# Substitutions in a nanobody against a bacterial heavy metal transporter

The site on this bacterial heavy metal transporter posed a mixed chemical problem. Its helices carried glutamates, lysines and an arginine among small alanines, while a neighbouring loop exposed leucine and valine. A binder had to cover the nonpolar surface without stripping water from charged groups and leaving them unpartnered.

Target sequence: MNKVTLKIEGMSCGHCVKAVTEALKKLVGVTDAEVAIGSATVTFDPGQVTLDRIKAAVEEEGYRVVSAG

Starting nanobody (VHH): EVQLVESGGGVVQPGGSLRLSCAASGSTSGIRRMYWYRQAAGIERELIATIFRSGDTQYVDSVKGRFTISRDNSENTMYLQMNSLRAEDTGLYYCAAWVRDGYDLLDYWGQGTLVTVSS

This is the structural model for those sequences.
């Protein structure tokens, strides 16, 4: 299991947190997502999901991933 | 509102193939992703495949290389091509859609289509 923290622009409210949380938790290979305004910490199986797909899940909801680490 | 109707289930021998369809109707413009789930008797429903709005796909390891999720040009019909079927693939297969309507995030489910893999 890997853990990554994304820094996310465009998140301004609790609805944004819910949207990002669901987008991440509904990915194959993601076991946990702790989301706050401006950030998400994701626990995932790198054999099932890539970091790029995790970033894309956030960006498809209209937010911008500015870093991952 | 989104309505989902699955079809294509049936009885097939091990090693065989089936193609499932999921037709989406109603207010489909808000669909962010579509999914296939399956449920074997006595087990919780399992996510097995995802198609994203971009066309990207995900699969659980147990179906990788055997199942292919796809979508037609209208984006209103999703398919699951199931090859090299095994007895453990037997179950009720559900189509699901994750829809964003403003701030609301909604899941819609089909009724399911039964796949039985037996000799």
């Amino acid at each position: 299991m890997n853990k990554v923290t994304l820094k996310i622009e465009g998140m301004s409210c609790g609805h944004c947190v819910k949207a990002v949380t669901e987008a991440l938790k509904k990915l194959v290979g993601v076991t946990d997502a702790e989301v706050a305004i401006g950030s998400a910490t994701v626990t995932f199986d790198p054999g099932q999901v890539t970091l790029d797909r995790i970033k894309a899940a956030v960006e498809e909801e209209g937010y911008r991933v500015v870093s991952a680490g | 509102e989104v309505q989902l109707v699955e079809s294509g289930g049936g009885v097939v021998q091990p090693g065989g193939s089936l193609r499932l369809s999921c037709a989406a109707s109603g207010s489909t413009s808000g669909i962010r992703r579509m999914y296939w789930y399956r449920q074997a008797a006595g087990i919780e429903r399992e996510l097995i495949a995802t198609i994203f709005r971009s066309g990207d796909t995900q699969y659980v390891d147990s179906v990788k290389g055997r199942f292919t999720i796809s979508r037609d040009n209208s984006e209103n019909t999703m398919y699951l091509q199931m090859n090299s079927l095994r007895a453990e693939d037997t179950g009720l297969y559900y189509c699901a859609a994750w829809v964003r309507d403003g701030y609301d995030l909604l899941d819609y489910w089909g009724q399911g289509t039964l796949v039985t893999v037996s000799s």

Residues are numbered sequentially along each chain, not by an antibody scheme. Every structure and outcome here was a computed prediction, not a laboratory measurement. Each trial was compared with the parent, the best design up to that point.

Trial 1. The substitution p.Tyr35Phe was predicted to destabilize the complex greatly. In the parent, Tyr35 of CDR1 lay against target Lys26, but the variant could not be placed reliably on the target. Only a hydroxyl had been removed, and the parent's contacts did not explain so large a loss.

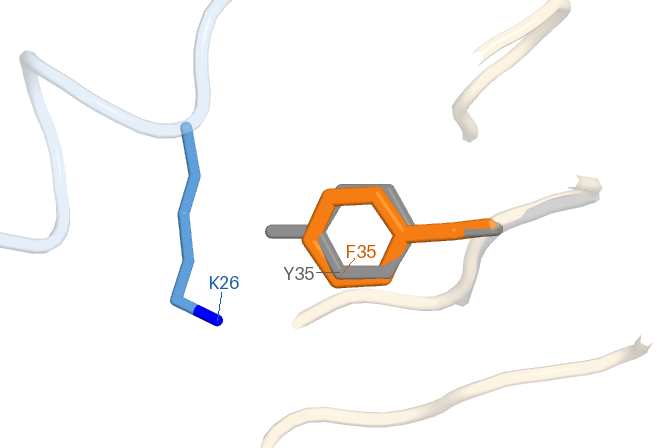
The p.Tyr35Phe variant laid onto the parent's pose, with the old side chain gray, the new one orange and target Lys26 blue. These views use one predicted model apiece and draw its polar contacts as dashes; the text counts only contacts that most of the models share.

Trial 2. With p.Phe52His, modelled binding deteriorated sharply. Phe52 of CDR2 had rested against target Leu27 and Arg53, and the histidine variant had no dependable binding mode. A smaller, more polar ring probably made a poorer cover for leucine and the hydrocarbon stem of arginine.

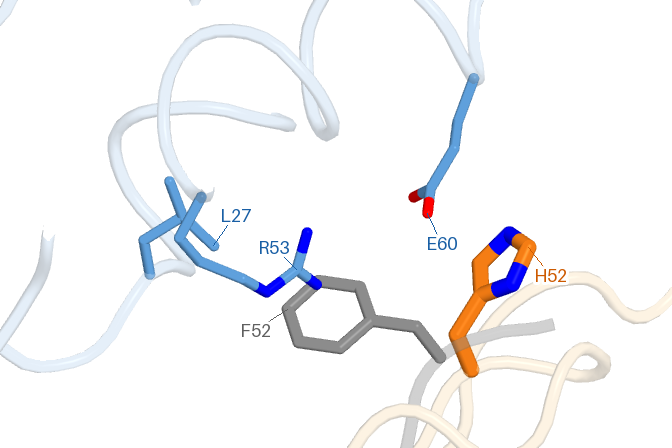
The p.Phe52His substitution with target Leu27, Arg53 and Glu60.

Trial 3. As for p.Tyr35Val, it was predicted to bind far worse. Where tyrosine had met target Lys26, valine left the whole arrangement uncertain. Its short, branched side chain may not have reached the lysine, although size could not explain the phenylalanine result on the same parent.

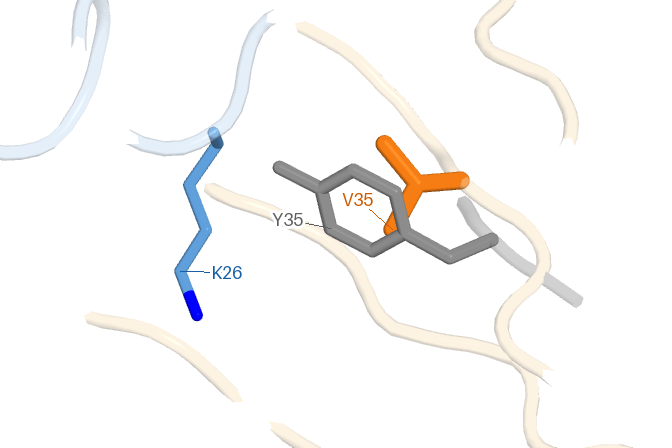
The p.Tyr35Val substitution beside target Lys26.

Trial 4. The p.Leu105Phe variant was expected to bind on par with the parent. Leu105 of CDR3 touched target Ala19 and Glu22, whereas phenylalanine touched Ala19 and Glu61. Binder Arg100 also lost its hydrogen bond to target Tyr63. The ring seemed to exchange contacts without net benefit, and leucine stayed.

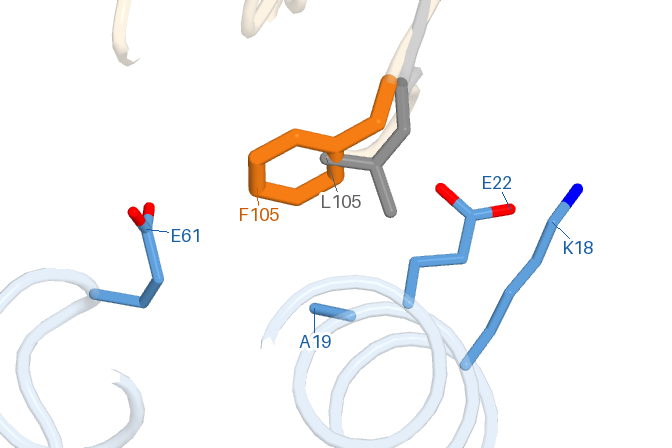
The p.Leu105Phe substitution with target Lys18, Ala19, Glu22 and Glu61.

Trial 5. The computed outcome of p.Leu106Phe was a more stable complex. Neither side chain at this CDR3 position made lasting contact with the target, so the interface offered no direct explanation. The ring may have helped support the loop's shape. Phe106 was carried forward.

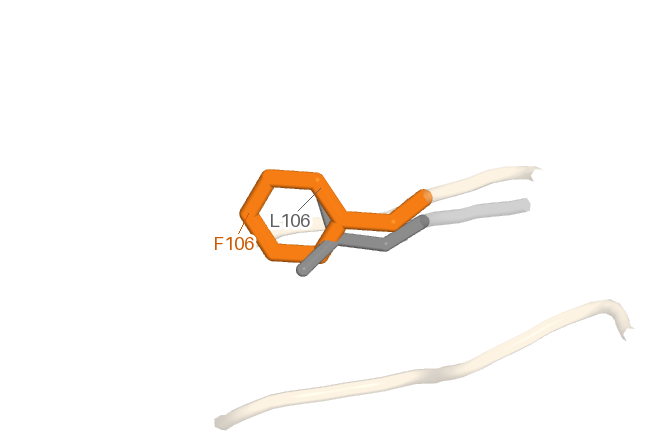
The p.Leu106Phe substitution, with no target residue near enough to draw.

Trial 6. With p.Thr50Ile, predicted binding improved over the parent. Thr50 of CDR2 had only grazed target Val28, but isoleucine settled against both Leu27 and Val28. Binder Arg33 also gained a hydrogen bond to the backbone of target Lys26. A larger, wholly nonpolar side chain plausibly suited this greasy loop better, and Ile50 joined Phe106 in the parent.

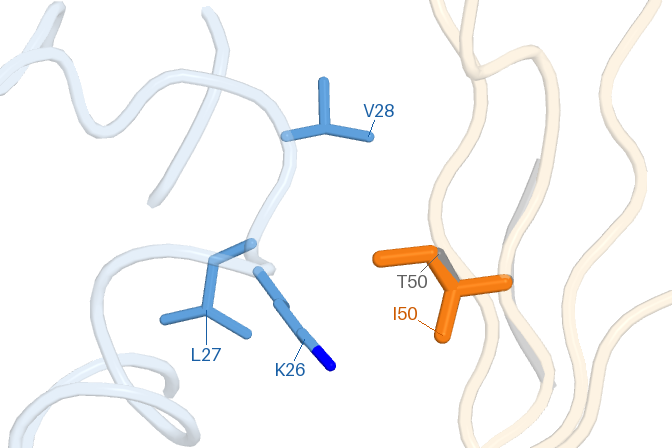
The p.Thr50Ile substitution with target Lys26, Leu27 and Val28.

Trial 7. As for p.Arg33Asn, it bound far worse in the model. Arg33 of CDR1 had leaned on target Ala23 and hydrogen-bonded to the backbone of Ala23 and Lys26. No trustworthy complex emerged with asparagine, which can donate hydrogen bonds but probably lacked the reach.

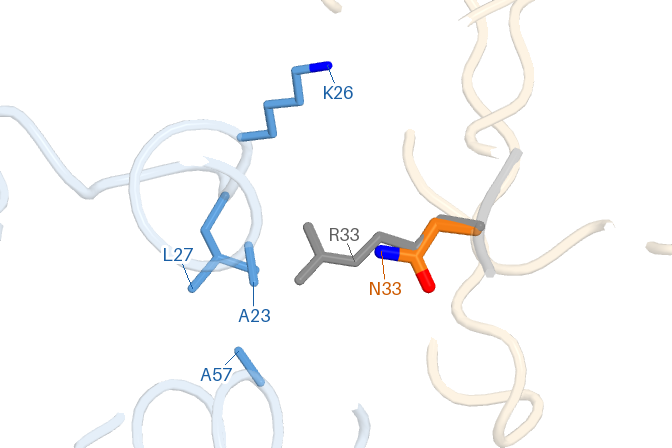
The p.Arg33Asn variant laid onto the parent's pose, with target Ala23, Lys26, Leu27 and Ala57.

Trial 8. The p.Trp98Asn variant was expected to bind much more weakly than the parent. Trp98 of CDR3 had spanned target Glu22, Ala23, Lys26 and Glu61 while hydrogen-bonding to Glu22, and without it the binder's placement became doubtful. Tryptophan combines a donor with a broad, flat surface, which a small amide presumably could not replace.

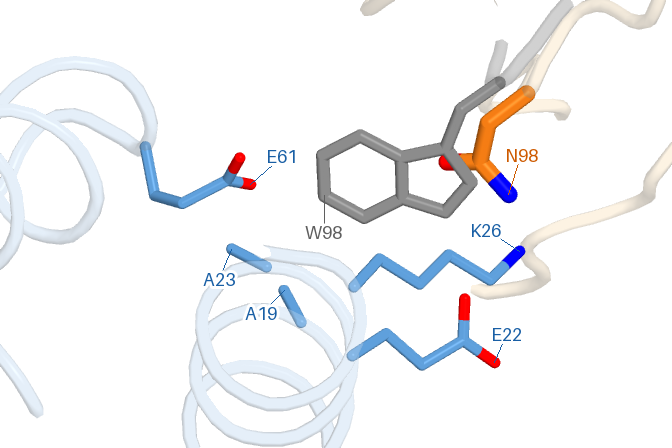
The p.Trp98Asn substitution with target Ala19, Glu22, Ala23, Lys26 and Glu61.

Trial 9. The predicted outcome of p.Phe52Leu was a severely destabilized complex. Leucine preserved the nonpolar character facing target Leu27 and Arg53, yet gave no reliable pose. Together with the histidine result, this suggested that the position needed a side chain both aromatic and nonpolar.

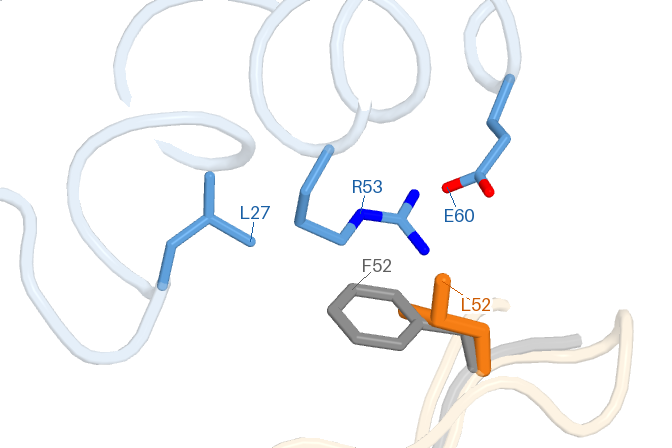
The p.Phe52Leu variant laid onto the parent's pose, with target Leu27, Arg53 and Glu60.

Trial 10. With p.Gln58Gly, computed binding deteriorated greatly. Gln58 of CDR2 had lain against target Val28 and hydrogen-bonded to its backbone, and the variant's position on the target was unresolved. Glycine removes the side chain and also loosens the main chain, and either could have mattered.

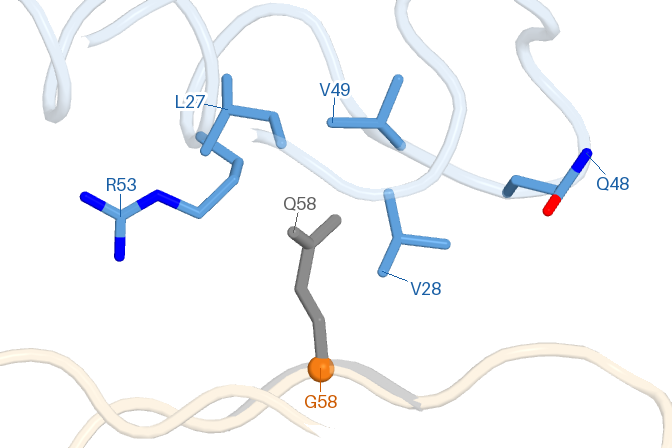
The p.Gln58Gly variant laid onto the parent's pose, with target Leu27, Val28, Gln48, Val49 and Arg53.

Trial 11. As for p.Arg32Ser, it was predicted to bind far worse. Arg32 of CDR1 had formed a salt bridge with target Glu61 and a hydrogen bond to the backbone of Glu60. Serine managed only a hydrogen bond to Glu61, and binder Trp98 lost contact with target Lys26. This acidic patch apparently favored a long, positively charged partner.

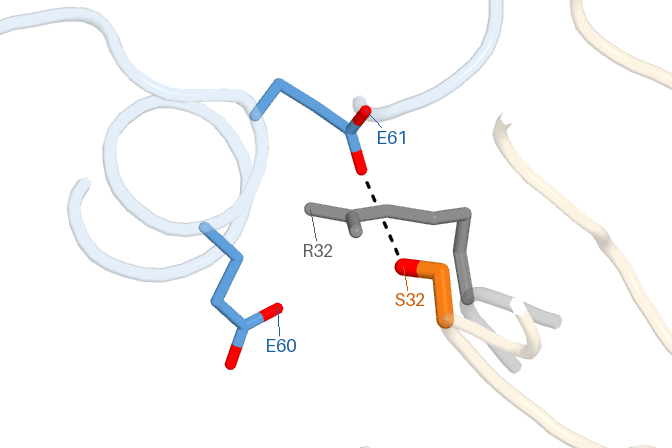
The p.Arg32Ser substitution with target Glu60 and Glu61.

Trial 12. The p.Leu105Phe variant, now made on the parent carrying Ile50 and Phe106, was expected to bind more weakly. Leucine here reached target Lys18, Ala19 and Glu22, whereas phenylalanine kept only Ala19. The hydrogen bond from binder Arg100 to target Tyr63 again disappeared. Unlike in trial 4, no new contact offset the losses, which may explain the difference.

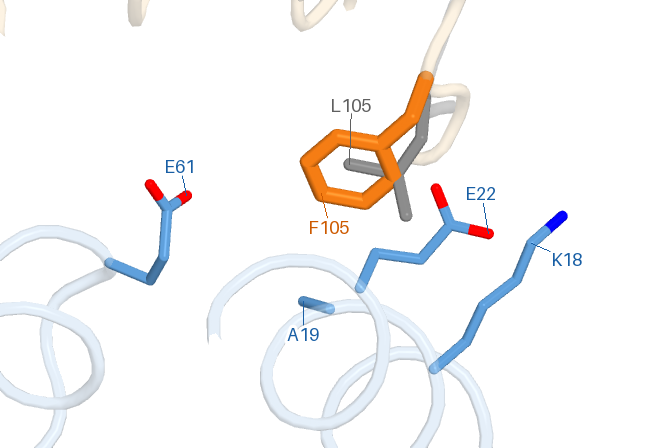
The p.Leu105Phe substitution beside target Lys18, Ala19, Glu22 and Glu61.

Trial 13. The substitution p.Tyr103Glu left the complex's predicted stability about unchanged. Tyr103 of CDR3 touched target His15, and glutamate kept that contact while adding a hydrogen bond. The cost of partly dehydrating a carboxylate may have cancelled the gain. Tyrosine was retained.

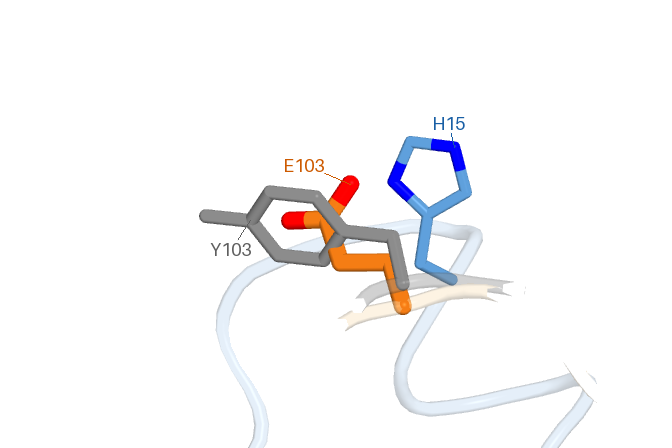
The p.Tyr103Glu substitution with target His15.

Trial 14. With p.Tyr35Phe, repeated on the current parent, modelled binding improved. Phenylalanine lay against target Lys26 as tyrosine had. Elsewhere, binder Gln58 gained contact with target Arg53, while binder Asp56 came near target Glu60, a potentially repulsive pairing. These shifts did not clearly explain the gain. The parent differed from that of trial 1 only by Ile50 and Phe106, so the reversal presumably depended on one or both. Phe35 was carried forward.

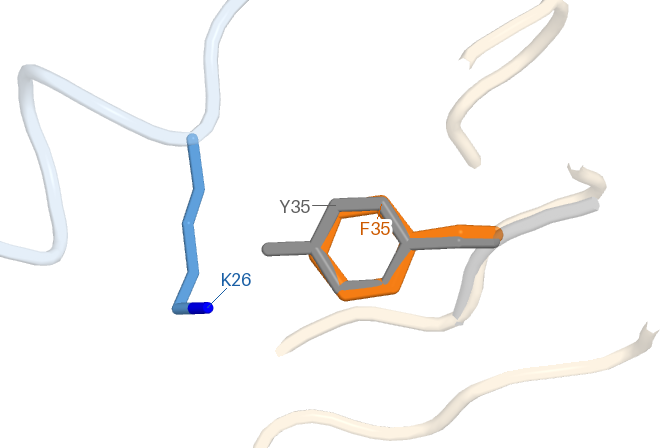
The p.Tyr35Phe substitution beside target Lys26.

Trial 15. As for p.Ile50Trp, it bound far worse in the model. Isoleucine had fitted against target Leu27 and Val28, but tryptophan gave no credible arrangement. Given the earlier gain over threonine, this space seemed to welcome nonpolar bulk only up to a limit.

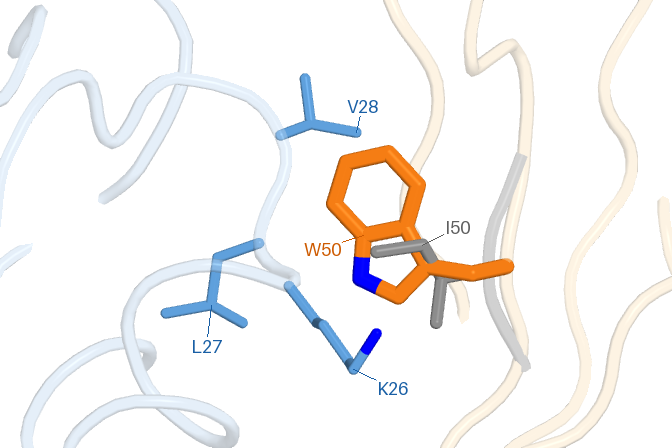
The p.Ile50Trp variant laid onto the parent's pose, with target Lys26, Leu27 and Val28.

Trial 16. The p.Arg33Trp variant was expected to bind much more weakly than the parent. It replaced the arginine that bonded to the backbone of target Ala23 and Lys26, and it could not be positioned with confidence. Since neither asparagine nor tryptophan served, arginine's flexible reach and charged, donor-rich tip were probably what counted.

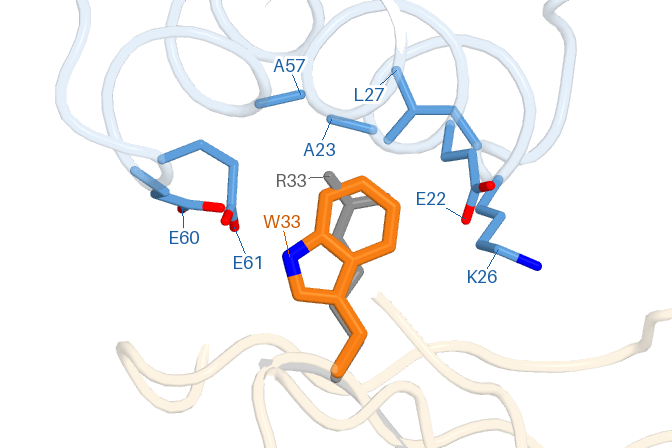
The p.Arg33Trp variant laid onto the parent's pose, with target residues including Ala23, Lys26 and Glu61.

The best design overall came from trial 14 and carried p.Tyr35Phe+p.Thr50Ile+p.Leu106Phe. It was predicted to bind far better than the starting nanobody, and its interface was modelled with confidence.

Final sequence: EVQLVESGGGVVQPGGSLRLSCAASGSTSGIRRMFWYRQAAGIERELIAIIFRSGDTQYVDSVKGRFTISRDNSENTMYLQMNSLRAEDTGLYYCAAWVRDGYDLFDYWGQGTLVTVSS

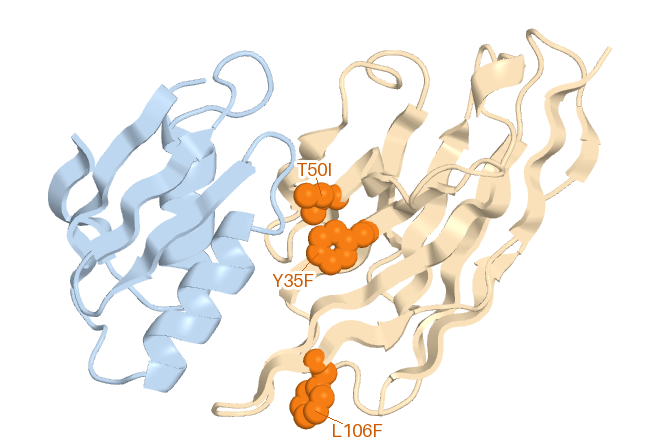
The whole final complex, with the target pale blue, the binder pale orange and side chains that differ from the start as orange spheres.

At the target's helices, the predictions favored arginine at binder position 32 for target Glu60 and Glu61, arginine at 33 for the backbone of Ala23 and nearby Lys26, and tryptophan at 98 for broad coverage and a bond to Glu22. Binder Arg100 and Asp107 formed salt bridges with target Glu61 and Lys26, respectively, but were never varied.

Around target Leu27 and Val28, the predictions favored a medium-sized aliphatic residue at binder position 50, a nonpolar aromatic ring at 52 and a backbone-bonding glutamine at 58. They also favored phenylalanine at 106, despite its lack of steady target contact, and at 35 only once Ile50 and Phe106 were present. Position 103 tolerated either tyrosine or glutamate. The changes to avoid were shortening the side chains at 32, 33, 58 or 98, and placing valine at 35, histidine or leucine at 52, tryptophan at 33 or 50, or phenylalanine at 105.